# Side-chain replacements in a nanobody against a DUF664 protein

The target is a DUF664 domain-containing protein from a Gemmatimonadota bacterium: MSVQGRLAAFDHIMGGARAILQAVPEDRMDWRPHEKSWTLGELATHLANIPNWTMATLGTDEFDISPADGSGAPPLTALATTEELLEAFDAAASVARAAIAAASDEDVAGPWTMLVAGEPRFTMPKEIVLRSFIMDHMIHHRAQLGVYLRMLDVPVPQLFGPTADFPDM

The starting nanobody is: EVQLVESGGGVVQPGGSLRLSCAASGFIGDAFLDYWYRQAAGIERELIASILIFGFKEYVDSVKGRFTISRDNSENTMYLQMNSLRAEDTGLYYCATIAWPGGGLREVWGQGTLVTVSS

This is the structural model for those sequences.
């Protein structure tokens, strides 16, 4: 997949994600469909954060999710407002897009390793990480969030075209 | 909180088979990577098998063709099928997962299950 193909896929995925994050009812952030499911706030925050993994993938050949010196990112706390969700998502998506635009086909064919406290856990091509853990992962959770919105009687924005709430192009 | 519980360890003769299970409880969110480690006495632990969210599987050379990692998402359980067991497979087997349990990306470990291969 070319740089232009990766950007086109990214833009399409991020556009849908932004639309559905904007629709999140902030007065329902603690709601969950089941005790084994994320709350609305947790799911929306997770979705907003996924693009941050793009730079962790393309900007380095390895990434330690729990560095031994305790310097890792703090636990992700569910955001309280829709404005916070959009701000976090827009910042993450902007950095991610720039990283994708700058990455050559040779760069993305290269290996990437996830570490835990300095110890490798797996290695795979950066392009597989980008496609699977970032793009497909975004599609998965934005669809899941669409079901959450439906259950909460919130109009579901277009993702792959018309929805019952927005039938026109 | 996420907890992992291994089971299926035991004593088996060389050439025999065992199936290890790793059941997750308290899990909310995404699993990302599931894997098995083993640790023999006096030896550092060894990552022996892993399975990613798209079903990509990796094995250390010493177990390829003999061990199979698999996952049953409906039971929230991971398995390690161990065939053609050898004395050098003796050790404590740990399962682990890298997951999103609601508070961020975390690695979670089980307590281990003992496998002894002896005649």
């Amino acid at each position: 997949m070319s740089v232009q193909g990766r950007l086109a896929a990214f833009d399409h995925i991020m556009g849908g994600a932004r639309a559905i994050l904007q629709a999140v009812p902030e007065d329902r952030m603690d709601w969950r469909p089941h005790e084994k499911s994320w709350t609305l706030g947790e799911l929306a925050t997770h979705l907003a954060n996924i693009p941050n993994w793009t730079m962790a993938t393309l900007g380095t050949d390895e990434f330690d999710i729990s560095p031994a010196d305790g310097s890792g990112a703090p636990p992700l706390t569910a955001l309280a407002t829709t404005e916070e969700l959009l701000e976090a998502f827009d910042a993450a998506a902007s950095v991610a897009r720039a990283a994708i635009a700058a990455a050559s086909d040779e760069d993305v064919a290269g290996p990437w390793t996830m570490l835990v406290a300095g110890e490798p856990r797996f290695t795979m091509p950066k392009e597989i990480v980008l496609r699977s853990f970032i793009m497909d992962h975004m599609i998965h959770h934005r669809a899941q969030l669409g079901v959450y919105l439906r259950m909460l009687d919130v109009p579901v924005p277009q993702l792959f075209g018309p929805t019952a709430d927005f039938p026109d192009m | 909180e996420v907890q992992l519980v291994e089971s299926g360890g035991g004593v088996v003769q060389p050439g025999g088979s065992l199936r290890l299970s790793c059941a997750a409880s308290g899990f909310i969110g995404d699993a990302f990577l599931d894997y098995w480690y083993r640790q023999a006495a006096g030896i550092e632990r060894e990552l022996i098998a892993s399975i990613l969210i798209f079903g990509f599987k990796e094995y250390v050379d010493s177990v390829k063709g003999r061990f199979t990692i698999s996952r049953d998402n409906s039971e929230n359980t991971m398995y390690l099928q161990m065939n053609s067991l050898r004395a050098e497979d003796t050790g404590l087997y740990y399962c682990a997962t890298i997951a999103w349990p609601g508070g961020g990306l975390r690695e979670v470990w089980g307590q281990g299950t003992l496998v002894t291969v002896s005649s």

The target site combines helical histidines (H46, H137, H141), nonpolar residues including W38, W53, I65 and F133, and strands bearing M114, R121, F122 and M124. Numbering is sequential along each chain, without an antibody scheme.

All structures and outcomes here are a model's predictions, plausible but untested by experiment. Each candidate makes replacements in the baseline, the best nanobody so far.

## D30N

Problem: What happens when aspartate 30 in CDR1 becomes asparagine?

Solution: Predicted affinity is much lower. D30 hydrogen-bonds to target H137 and H141, whereas the candidate has no reliable pose. Asparagine is similar in size, suggesting that the charge or the paired acceptor oxygens matter.

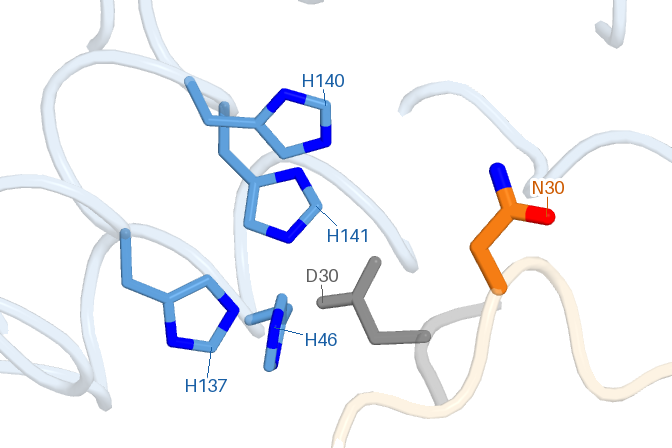
D30N laid onto the baseline pose, with the old side chain gray, the new one orange, and target H46, H137, H140 and H141 blue. Each close-up shows one of several predicted models, with close polar atoms joined by dashes; the description keeps to bonds found in a majority of the models.

## D30G

Problem: How does glycine fare at the same position?

Solution: The predicted effect is strongly negative. Glycine has no side chain to reproduce the hydrogen bonds to target H137 and H141, and the nanobody's placement becomes uncertain.

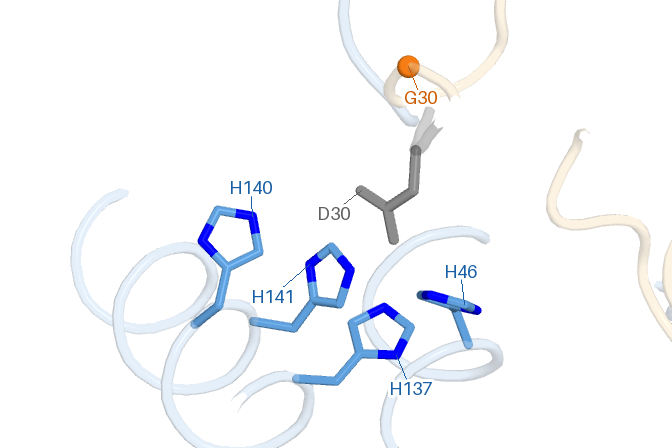
D30G overlaid on the baseline pose beside target H46, H137, H140 and H141.

## D30L/F32L

Problem: What do leucines at these two CDR1 positions do?

Solution: Predicted affinity is lower, with no dependable pose. The pair removes D30's hydrogen-bonding group and the F32 ring that rests against target M114 and F133. Their contributions cannot be separated.

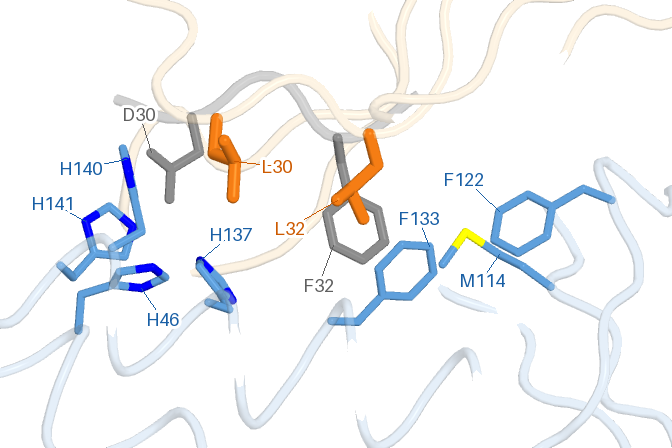
D30L/F32L with target residues including M114, F133, H137 and H141.

## F56Y

Problem: Does adding a hydroxyl to this CDR2 ring matter?

Solution: Predicted affinity is about the same. F56 grazes target M124 and tyrosine lies more fully against it, without evident benefit. The starting design remains the baseline.

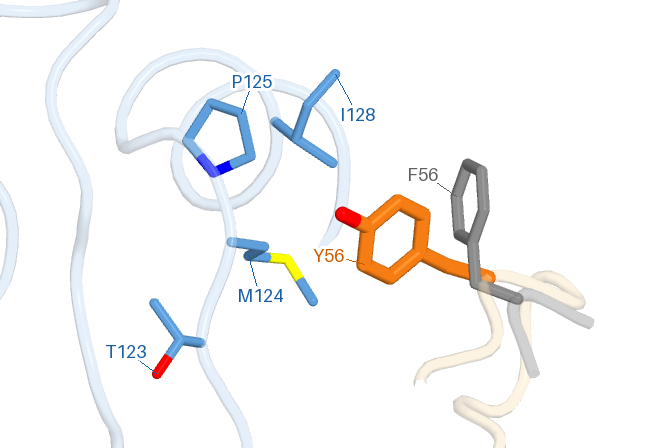
F56Y near target T123, M124, P125 and I128.

## G103L

Problem: What follows when this CDR3 glycine becomes leucine?

Solution: Predicted affinity is much higher, and G103L enters the baseline. Glycine makes a backbone hydrogen bond with target L76. Leucine instead nestles among target E42, T45, H46, L76, T77 and A78, probably filling vacant space. Meanwhile, binder F27 gains contact with target K36, S37 and W38, as binder I28 leaves K36 and S37.

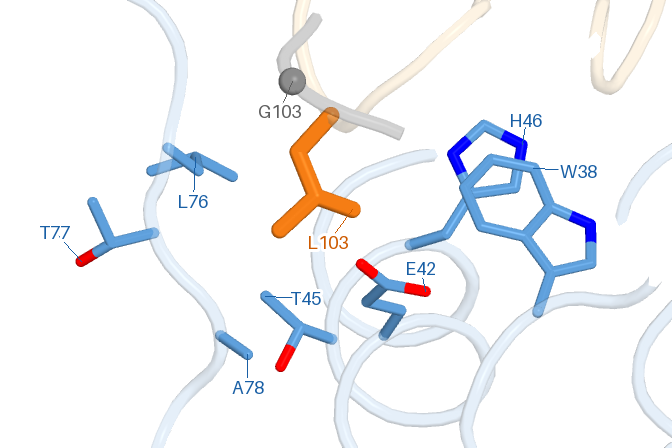
G103L among target W38, E42, T45, H46, L76, T77 and A78.

## D30Q/E107F

Problem: How does glutamine in CDR1 combine with phenylalanine in CDR3?

Solution: The predicted effect is large and negative, leaving no trustworthy pose. In the baseline, D30 now hydrogen-bonds to target H46 as well as H137 and H141, while E107 touches target V116 and forms a salt bridge with R121. Losing either carboxylate could be responsible.

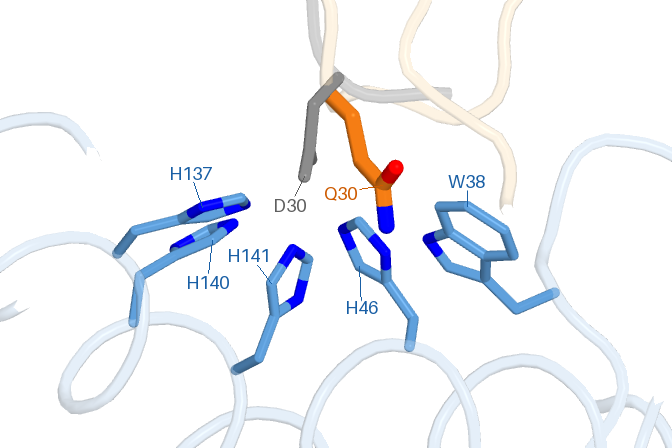
D30Q overlaid on the baseline pose near target W38, H46, H137, H140 and H141.

## W100L/L105D

Problem: What comes of placing leucine and aspartate in CDR3?

Solution: Predicted affinity is far lower, and the candidate cannot be placed reliably. Binder W100 contacts target W38, H46, W53 and H137, and L105 contacts target W53 and I65. Shrinking the former may leave a gap, while charging the latter may suit its nonpolar neighbors poorly.

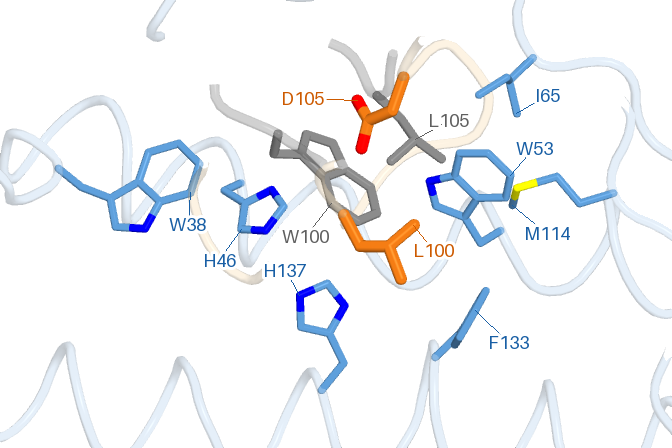
W100L/L105D overlaid on the baseline pose, with target residues including W38, H46, W53 and I65.

## F27G/L105Y

Problem: What if CDR1 loses a ring and CDR3 gains one?

Solution: The pair has a strongly negative predicted effect. Glycine removes the ring lying against target K36, S37 and W38, and tyrosine may crowd the space that leucine occupies beside target W53 and I65. Without a credible pose, the cause stays unresolved.

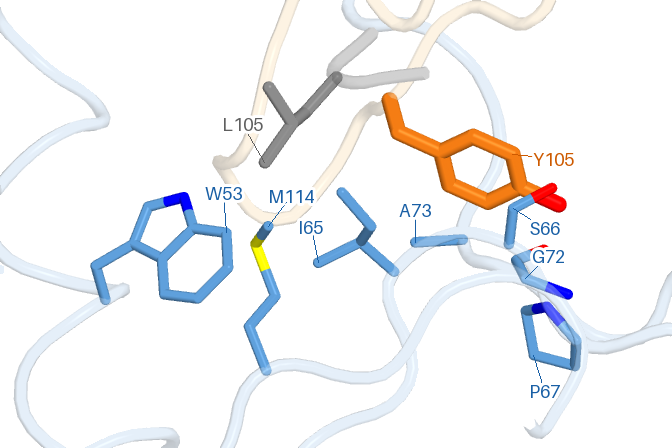
L105Y with target residues including W53, I65 and M114.

## L103Y

Problem: How does tyrosine compare with leucine at this CDR3 position?

Solution: It gives much lower predicted affinity. Tyrosine keeps contact with target E42, L76 and A78 but loses T45, H46 and T77, and binder F54 parts from target I128. The long, flat side chain probably fits this recess less well than branched leucine.

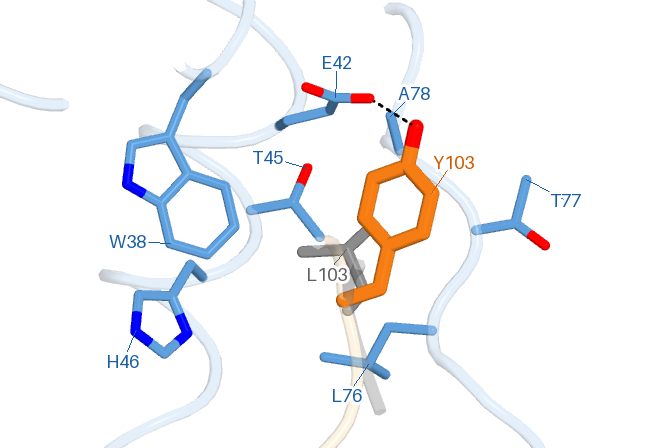
L103Y among target W38, E42, T45, H46, L76, T77 and A78.

## E107N

Problem: What results from exchanging this CDR3 glutamate for asparagine?

Solution: Predicted affinity is sharply lower, and the pose is uncertain. Glutamate lies against target V116 and pairs with R121. Shorter, neutral asparagine cannot form that salt bridge, which likely explains the loss.

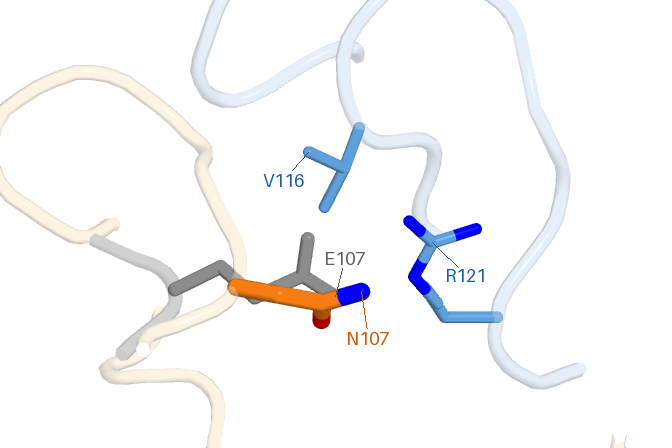
E107N overlaid on the baseline pose beside target V116 and R121.

## F32N/L105F

Problem: How do asparagine in CDR1 and phenylalanine in CDR3 fare together?

Solution: Their predicted effect is heavily negative, with no convincing pose. Polar asparagine replaces a ring touching target F133 and H137, while phenylalanine adds bulk where leucine meets target W53 and I65. Either could be costly.

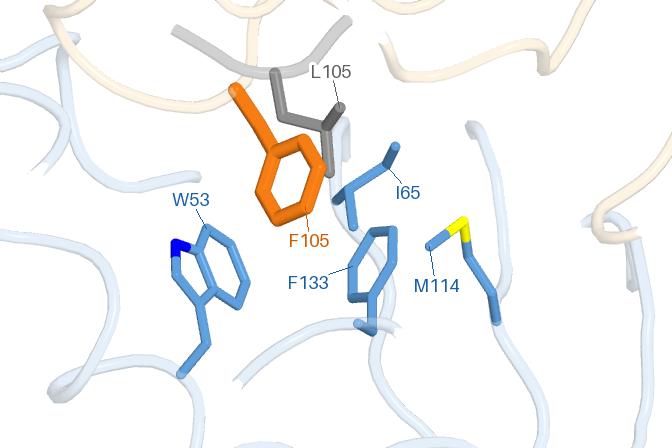
L105F near target W53, I65, M114 and F133.

## D30F

Problem: What does phenylalanine do at position 30 of CDR1?

Solution: Predicted affinity is much lower. The ring cannot reproduce aspartate's hydrogen bonds to target H46, H137 and H141, and no reliable arrangement emerges.

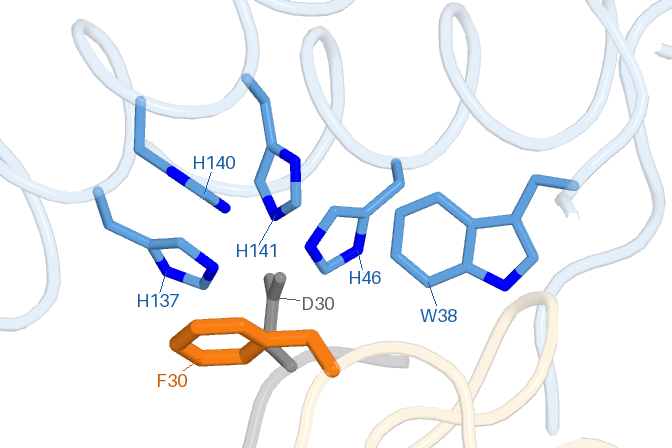
D30F beside target W38, H46, H137, H140 and H141.

## F27S/I53L

Problem: What is the effect of serine in CDR1 with leucine in CDR2?

Solution: The predicted effect is roughly neutral, so the baseline stays. F27's contacts with target K36, S37 and W38 dwindle to serine brushing K36. However, where I53 only skims target S132, leucine meets F122, M124, V129 and S132, and binder F54 also reaches target R131. Gains may offset losses, or both may matter little.

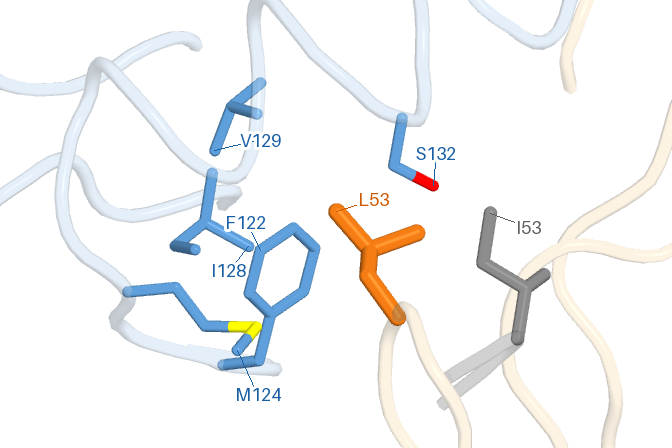
I53L, with the old binder laid onto the new pose, near target F122, M124, I128, V129 and S132.

## F32I

Problem: What happens when this CDR1 phenylalanine becomes isoleucine?

Solution: Predicted affinity is higher, and F32I is carried forward. The side chain keeps target F133 and trades H137 for M114, a plausibly better partner for a hydrocarbon. Elsewhere, binder F56 settles against target M124 and binder W100 loses target W53, so the benefit may not be purely local.

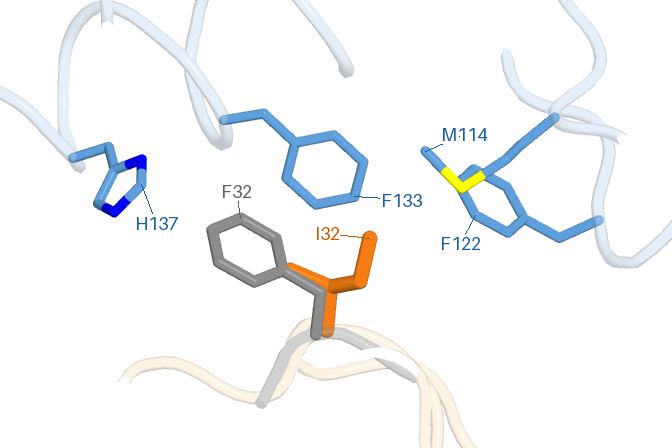
F32I with target M114, F122, F133 and H137.

## L33M/F56G

Problem: How does methionine in CDR1 work alongside glycine in CDR2?

Solution: The predicted effect is positive, and both replacements join the baseline. Methionine touches target R121 and F122 just as leucine does. Glycine gives up contact with target M124, while binder F54 gains target F122. These contacts do not clearly explain the improvement, and neither replacement can be credited alone.

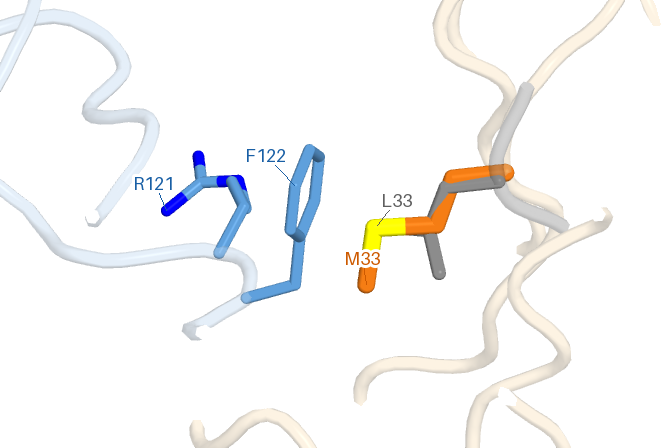
L33M beside target R121 and F122.

## D30Y

Problem: How does tyrosine fare in place of the CDR1 aspartate?

Solution: Predicted affinity is far lower. Tyrosine rests against target W38, H140 and H141 but lacks aspartate's hydrogen bonds to H46, H137 and H141. Binder F54 also loses target F122. Packing apparently cannot substitute for the polar network.

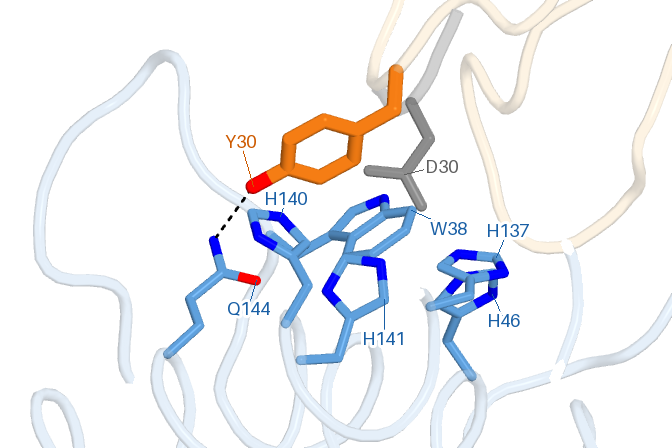
D30Y near target W38, H46, H137, H140, H141 and Q144.

## What this target wants from a binder

The best design carries F32I/L33M/F56G/G103L, with a confidently modelled interface and much higher predicted affinity than the start.

Its sequence is: EVQLVESGGGVVQPGGSLRLSCAASGFIGDAIMDYWYRQAAGIERELIASILIFGGKEYVDSVKGRFTISRDNSENTMYLQMNSLRAEDTGLYYCATIAWPGLGLREVWGQGTLVTVSS

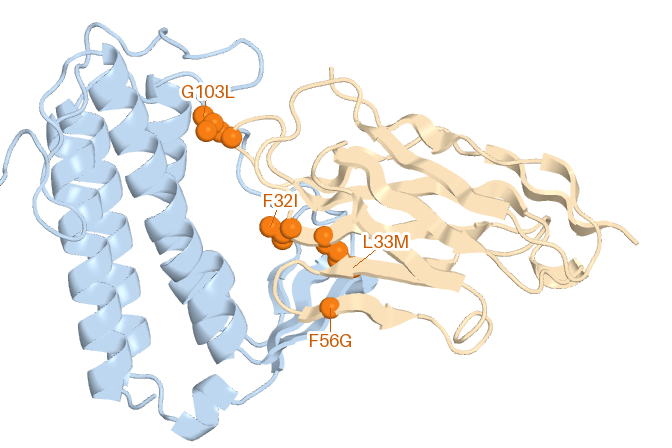
The final complex, with the target pale blue, the binder pale orange, and side chains that differ from the start as orange spheres.

The predictions favor two acidic anchors on the binder: D30 facing target H46, H137 and H141, and E107 paired with target R121. Binder Y35 and Y37, never varied here, also hydrogen-bond to that arginine.

Around these anchors, they favor nonpolar side chains of fitting size: leucine at 103, between the target's E42–H46 helix segment and L76–A78 loop, and isoleucine at 32, against target M114 and F133. Binder W100, L105 and the M33/G56 pair also appear worth keeping, although the evidence comes only from combined replacements.

The predictions argue against replacing D30, neutralizing E107, or putting glycine or tyrosine at 103. More tentatively, they discourage a polar residue at 32, a smaller one at 100, and acidic or aromatic side chains at 105.